# Designing a minibinder for the sheet face of ribosomal protein uS10

The surface this binder covers is built mostly from beta strands, with hydrophobic side chains interspersed among arginines, lysines and a few acidic residues. Loops and a helix border it. It belongs to small ribosomal subunit protein uS10 from Pyrobaculum neutrophilum.

Target sequence: MSLASRRKVRIRLYGTNPTDVDQVAREIVDLAKKMGVQVRGPIPLPTRRLMVTVRRAPSGQGYHTFDHWEMRISKRLIDIEASERVLRRLMTIRVPDTVKIELQLI

The binder has 64 residues, arranged as an N-terminal loop followed by two helices.

Starting sequence: PSNIGFGAGNPEISFEMFKDFAMNYFREPMEKLSPEEREKLLEMMREAHEDVMEDEAKAEKALQ

The two are predicted to dock like this:
């Protein structure tokens, strides 16, 4: 990091299981604190829902007329002080398949 | 890990990451949808991603 500024990394966590998302968020915050870097968050964002309705076969074969599929998207934001050392350690975090992490240097 | 990506502030890259995640979640019902229903689902995914990005922008202002 240069003398002129401290860049930050925005960490966007989202997933379909809020427990998993919060677990990963906690690991990131704990990592940042152990490394002695500034951290802000996790900030919860509103949960968004994607609904898909699939029509089943007509009566006589299907016992339901519709199947409803729902994806609930839980999202958290974390801003941490950016450094090569921090970014390298972030890449070692185990992330379950239910969670996605998007990074952005700010 | 494959679940960590770098969007770099490019909204199309960010959407592709989001779309891939959502497509994997819906892969089973996706096979049962008509082409028209699939197109509608893709539109809903883009709208949801835009809503998520708008929610983030509001949260940033609250942090200021």
């Amino acid at each position: 990091m240069s003398l002129a500024s401290r860049r930050k990394v925005r960490i966007r966590l989202y997933g379909t299981n809020p427990t998993d998302v919060d677990q990963v968020a906690r690991e990131i915050v704990d990592l940042a604190k152990k490394m002695g870097v500034q951290v802000r968050g996790p900030i919860p964002l509103p949960t968004r829902r994607l609904m898909v309705t699939v029509r089943r076969a007509p009566s006589g074969q299907g016992y339901h007329t519709f199947d409803h599929w729902e994806m609930r998207i839980s999202k958290r934001l974390i801003d941490i002080e950016a450094s090569e050392r921090v970014l390298r350690r972030l890449m070692t975090i185990r992330v379950p398949d239910t969670v996605k992490i998007e990074l952005q240097l700010i | 890990p494959s679940n960590i990506g770098f969007g770099a502030g490019n909204p199309e890259i960010s959407f592709e990451m989001f779309k891939d995640f959502a497509m994997n979640y819906f892969r089973e019902p996706m096979e049962k949808l008509s082409p028209e229903e699939r197109e509608k689902l893709l539109e809903m995914m883009r709208e949801a991603h835009e809503d998520v990005m708008e929610d983030e922008a509001k949260a940033e202002k609250a942090l200021q």

All the structures and outcomes described here are computed, and none comes from a laboratory measurement. Each variant is compared with the template, the best design up to that point, which is initially the starting sequence. Substitutions are always in the binder, and target residues are identified as such.

## The N-terminal loop and the two helices

What happens when F6W, G9T and L33I are made together in the loops? Predicted affinity is essentially unchanged, and the template stays. F6 rests on target L103, while the larger tryptophan also reaches target L87, M91, Q104 and L105. Position 9 still only grazes target Q104, and position 33 shifts from target V52 to V54. Elsewhere, M17 leaves target K100 and F18 loses its backbone hydrogen bond to target Y14, which may offset the added packing.

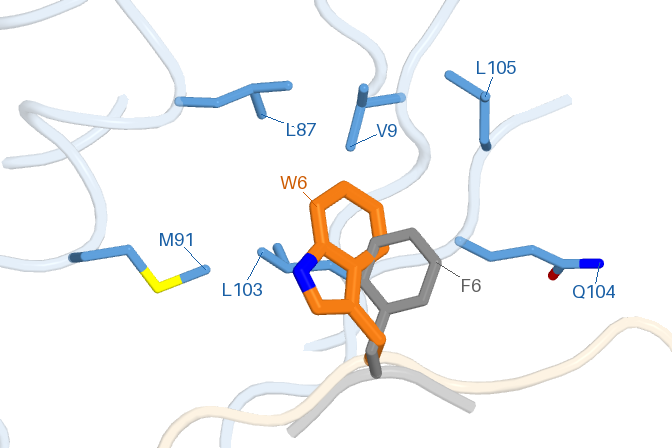
F6W near target L87, M91, L103, Q104 and L105, with the old side chain in gray, the new one in orange and target residues in blue. Here and below, any dashes link polar atoms that lie close in one sampled model; some don't hold up in repeat predictions, and the text doesn't count them.

How does the binder fare with Y25K in helix 1 and D51W and D55L in helix 2? It is a poorer predicted binder. Y25 lies against target T16, E70 and M71 and hydrogen-bonds to the backbone of that glutamate, whereas lysine keeps only the methionine contact. L55 stays on target P46 but cannot form the aspartate's salt bridge to target R48, an arginine that position 51 still touches. Either loss could contribute.

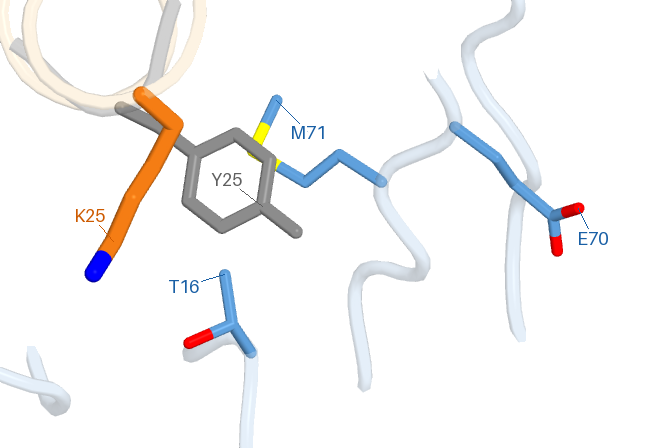
Y25K beside target T16, E70 and M71.

What does F26L do alone in helix 1? Predicted affinity stays about level, so the substitution is not kept. The phenylalanine spans target L50, V52, W69 and M71. Leucine retains target V52 and M71, while neighbouring Y25 loses its hold on target E70. A smaller hydrophobic side chain appears sufficient here.

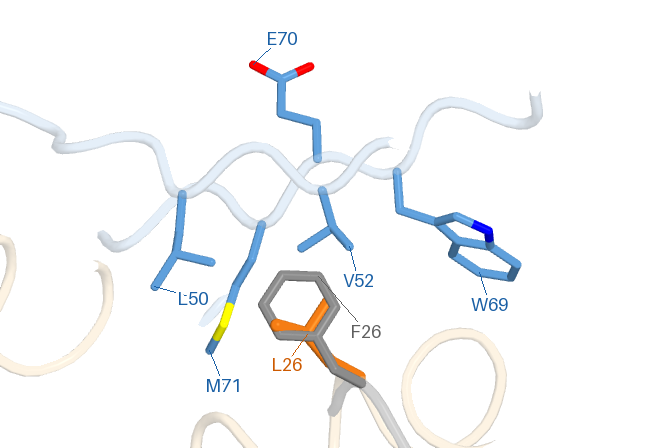
F26L with target L50, V52, W69, E70 and M71.

What follows from combining G5V in the loop, F26I in helix 1 and E56A in helix 2? Predicted affinity decreases sharply, and the binder cannot be placed reliably on the target. In the template, G5 pairs its backbone with target I101 and L103, F26 covers a hydrophobic patch, and E56 forms salt bridges to target R10, R12 and K75. Valine might disturb the pairing and alanine would remove the bridges, but the effects cannot be separated.

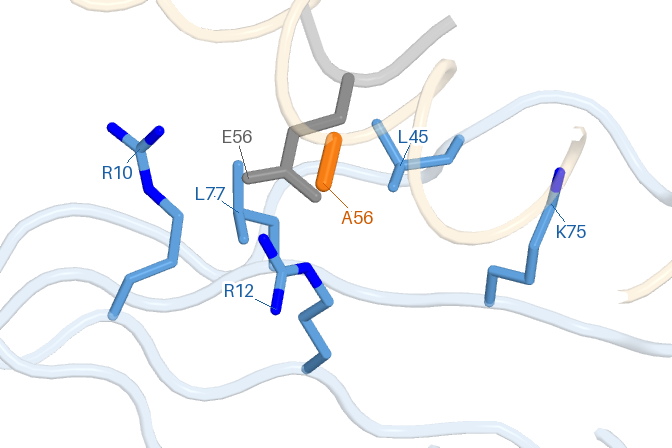
E56A among target R10, R12, L45, K75 and L77.

## Along the strands and their borders

Does E60D, near the end of helix 2, make a difference? There is no appreciable change in predicted affinity, and E60 stays. The shorter aspartate gives up packing against target R10 but preserves the salt bridge, suggesting that the extra length matters little.

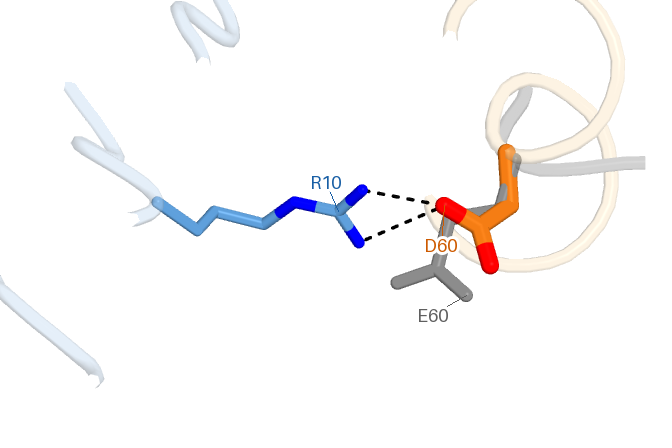
E60D next to target R10.

What is the effect of F6V in the loop, E28G in helix 1 and M45Y in helix 2? Predicted affinity decreases. V6 scarcely reaches target L103, where F6 sits in the template, and G28 loses the glutamate's contact with target W69. Y45 meets target L50 more fully than methionine does. The lost packing, or glycine's tendency to loosen a helix, may outweigh that gain.

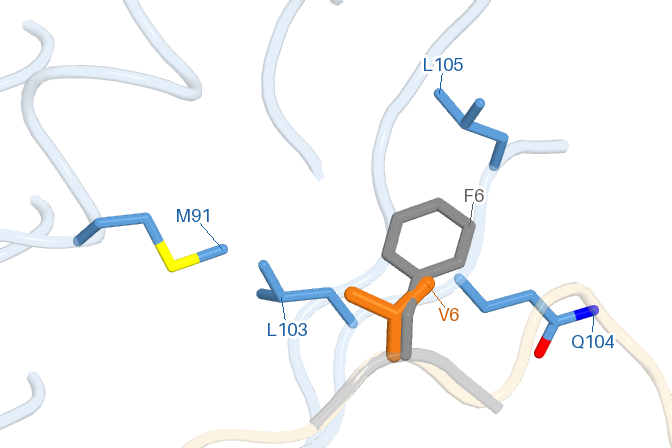
F6V near target M91, L103, Q104 and L105.

How do F18R in helix 1 and A59L and L63E in helix 2 compare with the template? They give a far poorer predicted binder, with no dependable bound structure. In the template, F18 sits on target Y14 and I73, A59 skims target I43, L45 and L77, and L63 leans on target I43. Placing charges against these largely nonpolar surfaces is a plausible cause, although crowding by L59 is also possible.

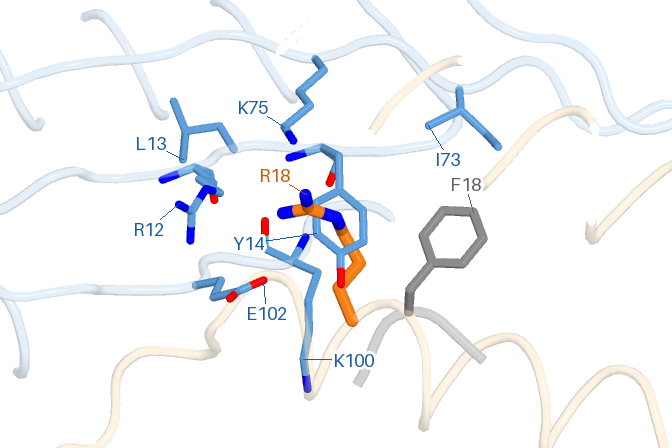
F18R, laid onto the template's pose, with target R12, Y14, I73, K75 and E102.

What comes of N3H in the N-terminal loop? Predicted affinity is much the same, and N3 remains. Histidine exchanges the asparagine's hydrogen bonds to the backbone of target P96 and V99 for one to target D97. Packing against target V95 and backbone pairing with target I101 both survive, which may explain the tolerance.

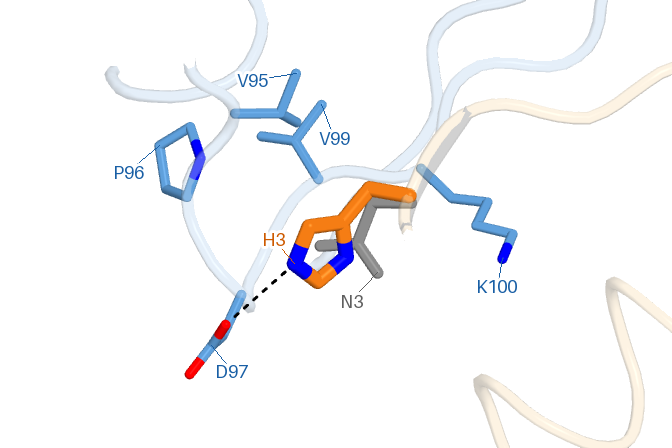
N3H beside target V95, P96, D97, V99 and K100.

What about L33G, in the loop between the helices? This variant is a poorer predicted binder. Leucine rests against target V52, while glycine only brushes target V54. E37 gains contact with target V54, and F18 loses its backbone hydrogen bond to target Y14. With just one substitution, the cost belongs to position 33, probably through lost hydrophobic packing or a floppier connection between the helices.

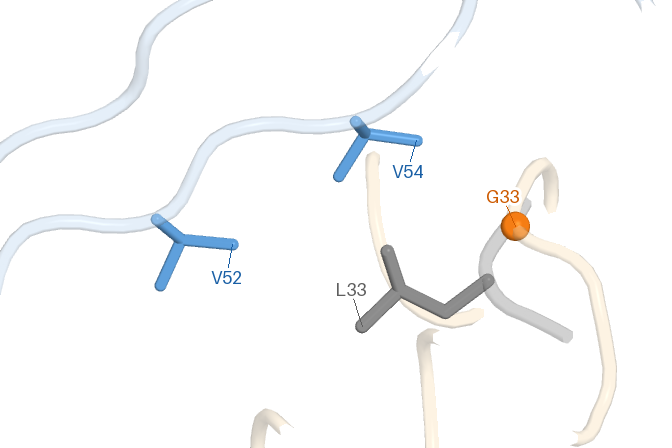
L33G with target V52 and V54.

## Where the helices cross the sheet

What does E56F do in helix 2? Predicted affinity increases greatly, and this variant becomes the template. The glutamate's salt bridges to target R10, R12 and K75 disappear, and the ring settles among target R12, L45, K75 and L77. Nearby, binder V52 gains contact with target I73, and D55 with target K75. Arginine and lysine have long hydrocarbon stems, so together with the leucines they seem to form a site that rewards nonpolar packing more than charge pairing.

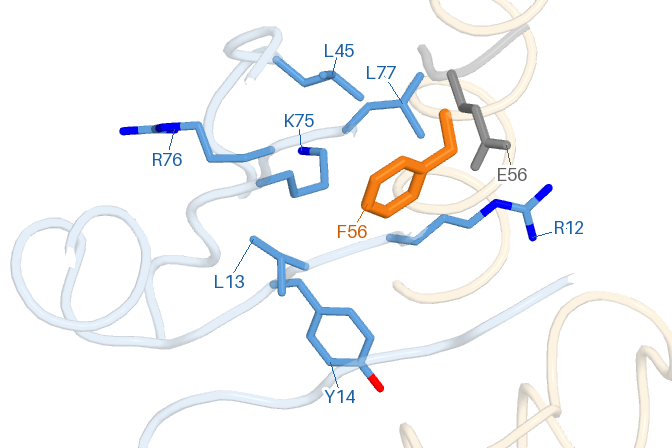
E56F among target R12, Y14, L45, K75 and L77.

How does this template respond to F18S in helix 1 with M53L and F56M in helix 2? Predicted affinity decreases steeply, and no trustworthy placement emerges. Serine is too small and polar to replace the F18 ring against target Y14 and I73, making it a reasonable suspect. However, the packing of F56 and the light contacts of M53 with target R12 and E102 may change too.

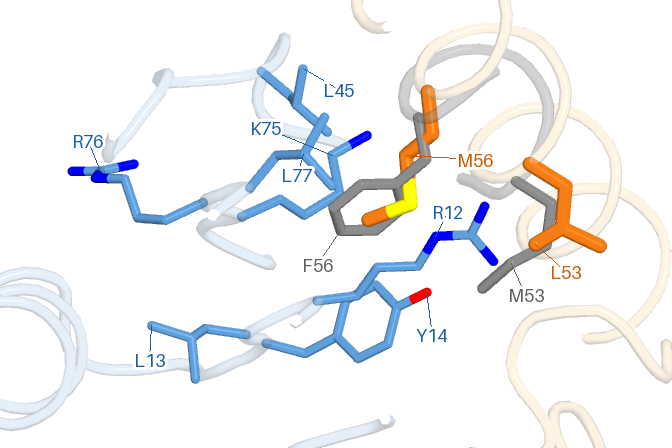
F56M and M53L near target R12, Y14, L45, K75 and L77.

What happens with G7W and A8N in the loop, plus F56I in helix 2? The result is a poorer predicted binder. W7 gains packing against target R12 and Q104 and a backbone hydrogen bond to target L103, but position 8 lets go of target Q104. I56 keeps target R12 and L77 while losing target L45 and K75. The shorter, branched side chain may fill that site less well, though the loop substitutions could share responsibility.

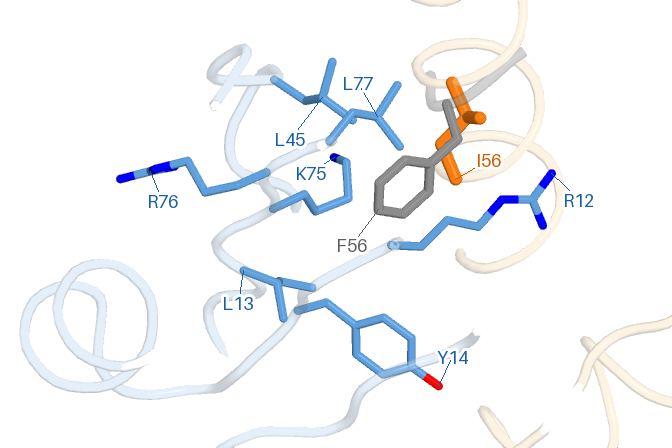
F56I with target R12, Y14, L45, K75 and L77.

Where do F21L in helix 1 and M45I and D51K in helix 2 leave the design? Predicted affinity increases, and all three join E56F in the template. L21 keeps the ring's contacts with target Y14, G15, T16, T98 and K100, dropping target M71 and V99. Position 45 still only grazes target L50, and position 51 still lies against target R48. Elsewhere, N3 gains a hydrogen bond to target D97, F18 recovers its backbone bond to target Y14, and D20 meets target K100, although some other packing is lost. A small resettling may help, but the contacts single out no one substitution.

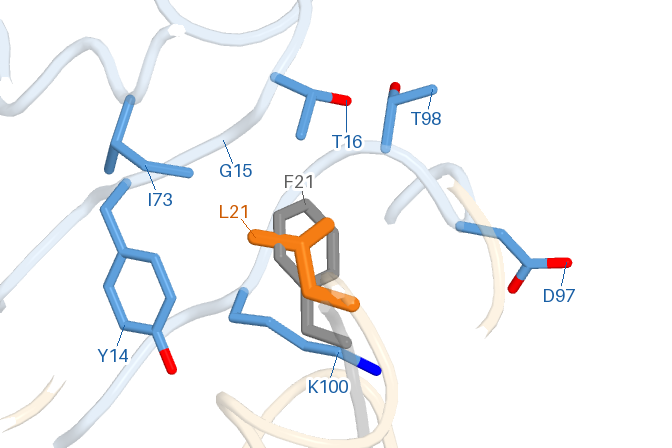
F21L beside target Y14, G15, T16, T98 and K100.

## The target's basic side chains and their surroundings

Does reversing a helix 2 charge with K51E matter? Predicted affinity holds roughly steady, so K51 stays. Lysine lies along target R48, whereas glutamate hardly reaches it and forms no salt bridge. An opposite charge nearby evidently does not guarantee a useful pair.

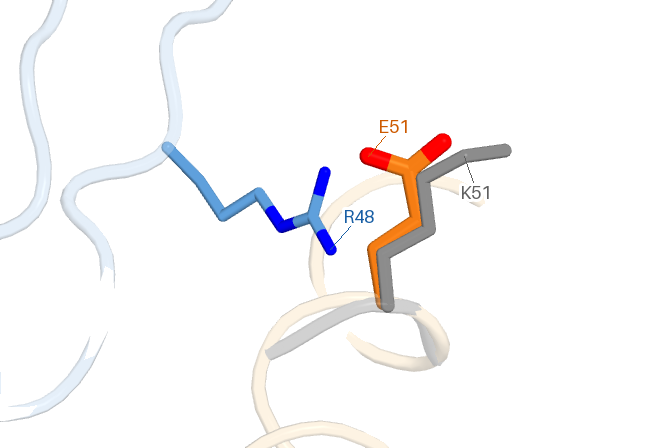
K51E next to target R48.

What results from K32R in helix 1 with F56M and L63V in helix 2? The variant is a comparable predicted binder and is not adopted. R32 keeps the contact with target V54 and the salt bridge to target D67, adding a hydrogen bond to the backbone of target R55. V63 loses the leucine's close packing with target I43 and L77. M56 covers target R12, Y14, L45 and K75, as the ring does, and also target L77. A long, flexible hydrophobic side chain seems able to stand in for phenylalanine.

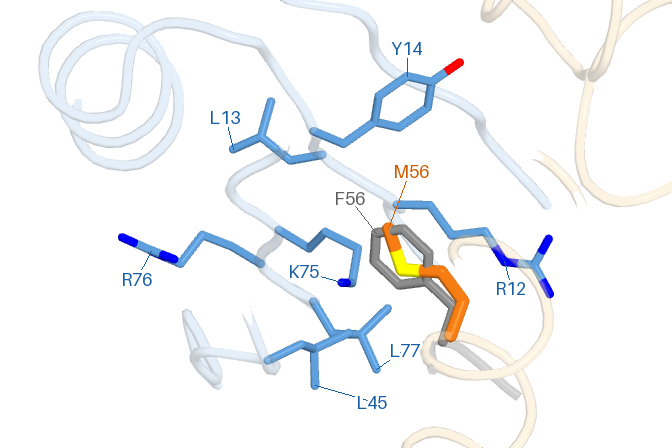
F56M among target R12, Y14, L45, K75 and L77.

How do F6L in the loop and S14E and F26L in helix 1 behave together? They leave predicted affinity about where it is, and the template stands. L6 keeps target L103 and adds target M91, while L26 again holds only target V52 and M71. E14 trades the serine's hydrogen bond to target E102 for a salt bridge to target R12. Its negative charge is close to target E102, so attraction and repulsion may cancel.

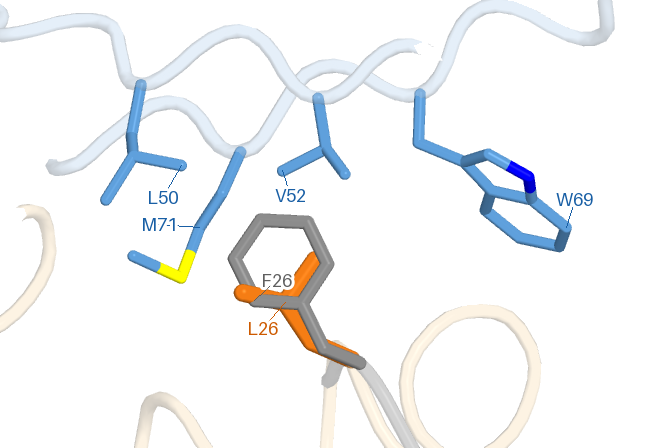
F26L near target L50, V52, W69 and M71.

What does D55P do within helix 2? Predicted affinity shows little change, and D55 is retained. Proline gives up salt bridges to target R48 and K75 and rests on target L45 instead. In the loop, A8 gains backbone pairing with target L103. Proline often disrupts helices, and these gains may only partly explain why it is tolerated.

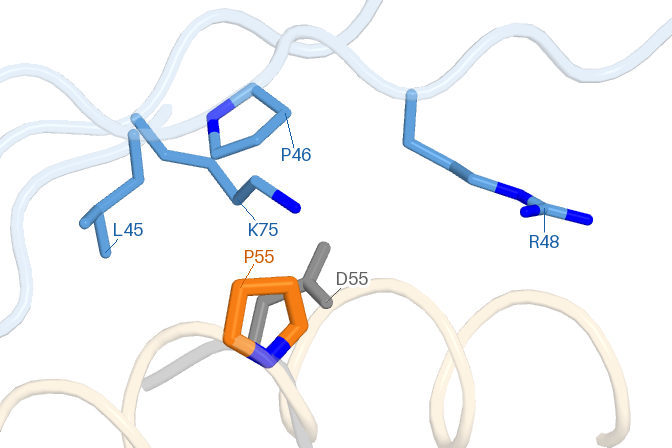
D55P with target L45, P46, R48 and K75.

What is the outcome of G7R in the loop, F18M in helix 1 and F56Q in helix 2? This is a much poorer predicted binder. Polar Q56 makes only glancing contact with target R12, L45 and K75, where the ring packs closely. R7 pairs its backbone with target L103 but brings a positive charge near target R12. M18 still touches target Y14 and I73, without the backbone hydrogen bond. Lost packing and charge repulsion are both plausible contributors.

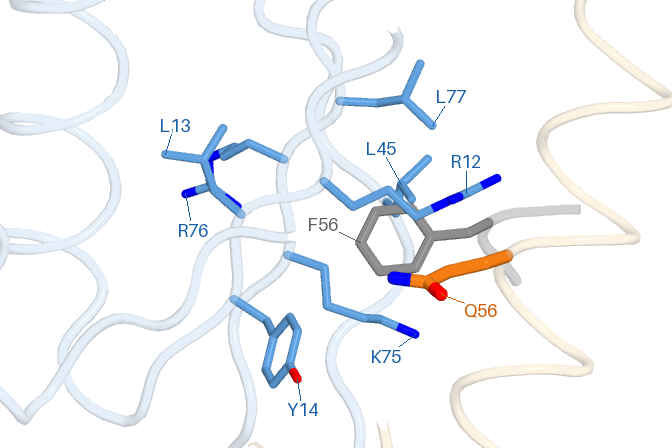
F56Q beside target R12, Y14, L45, K75 and L77.

How does N3E in the loop fare alongside K51D and V52L in helix 2? Predicted affinity decreases. E3 keeps backbone pairing with target I101 and forms a salt bridge to target K100, but loses the asparagine's hydrogen bonds to target D97 and the backbone of target V95. D51 largely withdraws from target R48. Binder L52 keeps target K75 but moves from target R48 and I73 to Y14. Any of these shifts could matter.

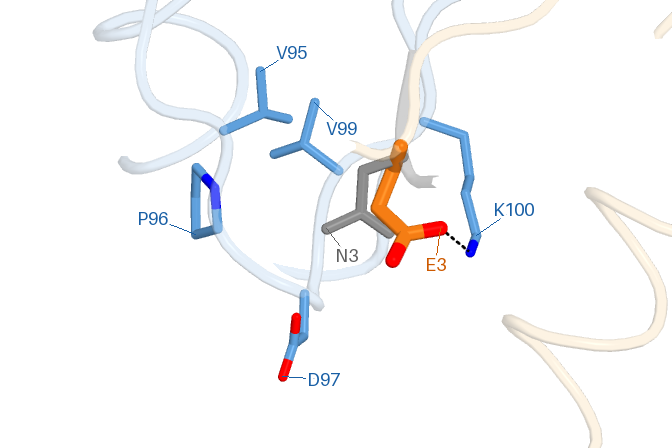
N3E near target V95, P96, D97, V99 and K100.

## The whole interface

The best design overall carries F21L, M45I, D51K and E56F, and it is a far better predicted binder than the starting sequence.

Final sequence: PSNIGFGAGNPEISFEMFKDLAMNYFREPMEKLSPEEREKLLEMIREAHEKVMEDFAKAEKALQ

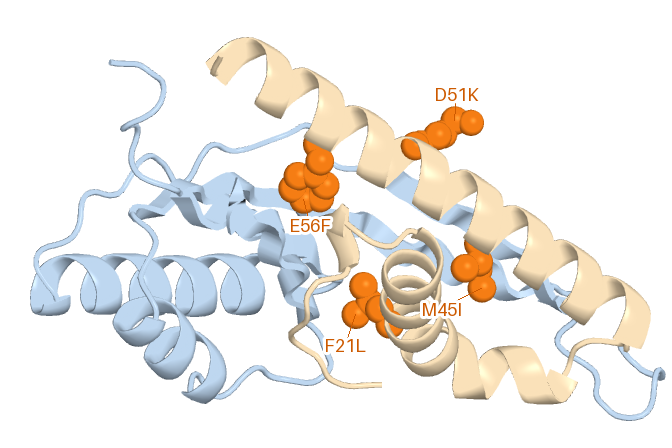
The final complex, with the target in pale blue, the binder in pale orange and the side chains that differ from the start as orange spheres.

## What this surface wants from a binder

The predictions most clearly favor a large hydrophobic side chain at binder position 56, reaching among target R12, Y14, L45 and K75. Phenylalanine far outperforms glutamate, and methionine is tolerated in one combination. Variants with alanine, isoleucine or glutamine there are poorer predicted binders, though each carries other substitutions.

Along helix 1, the predictions favor keeping F18 against target Y14 and I73, and Y25 against target T16, E70 and M71, again on evidence from combined substitutions. Leucine serves at position 21, and either leucine or phenylalanine at 26. Position 33 suits leucine or isoleucine near target V52 and V54, and glycine is best avoided there.

In the N-terminal loop, the favored designs pair their backbone with target I101 and L103, retain G5, and have asparagine or histidine at position 3 and a hydrophobic residue larger than valine at 6. Positions 51, 55 and 60 each accept a single substitution with little predicted effect. Overall, the predictions favor covering the target's nonpolar patches, including the stems of its basic residues, and caution against small or charged replacements at positions 18, 25 and 56.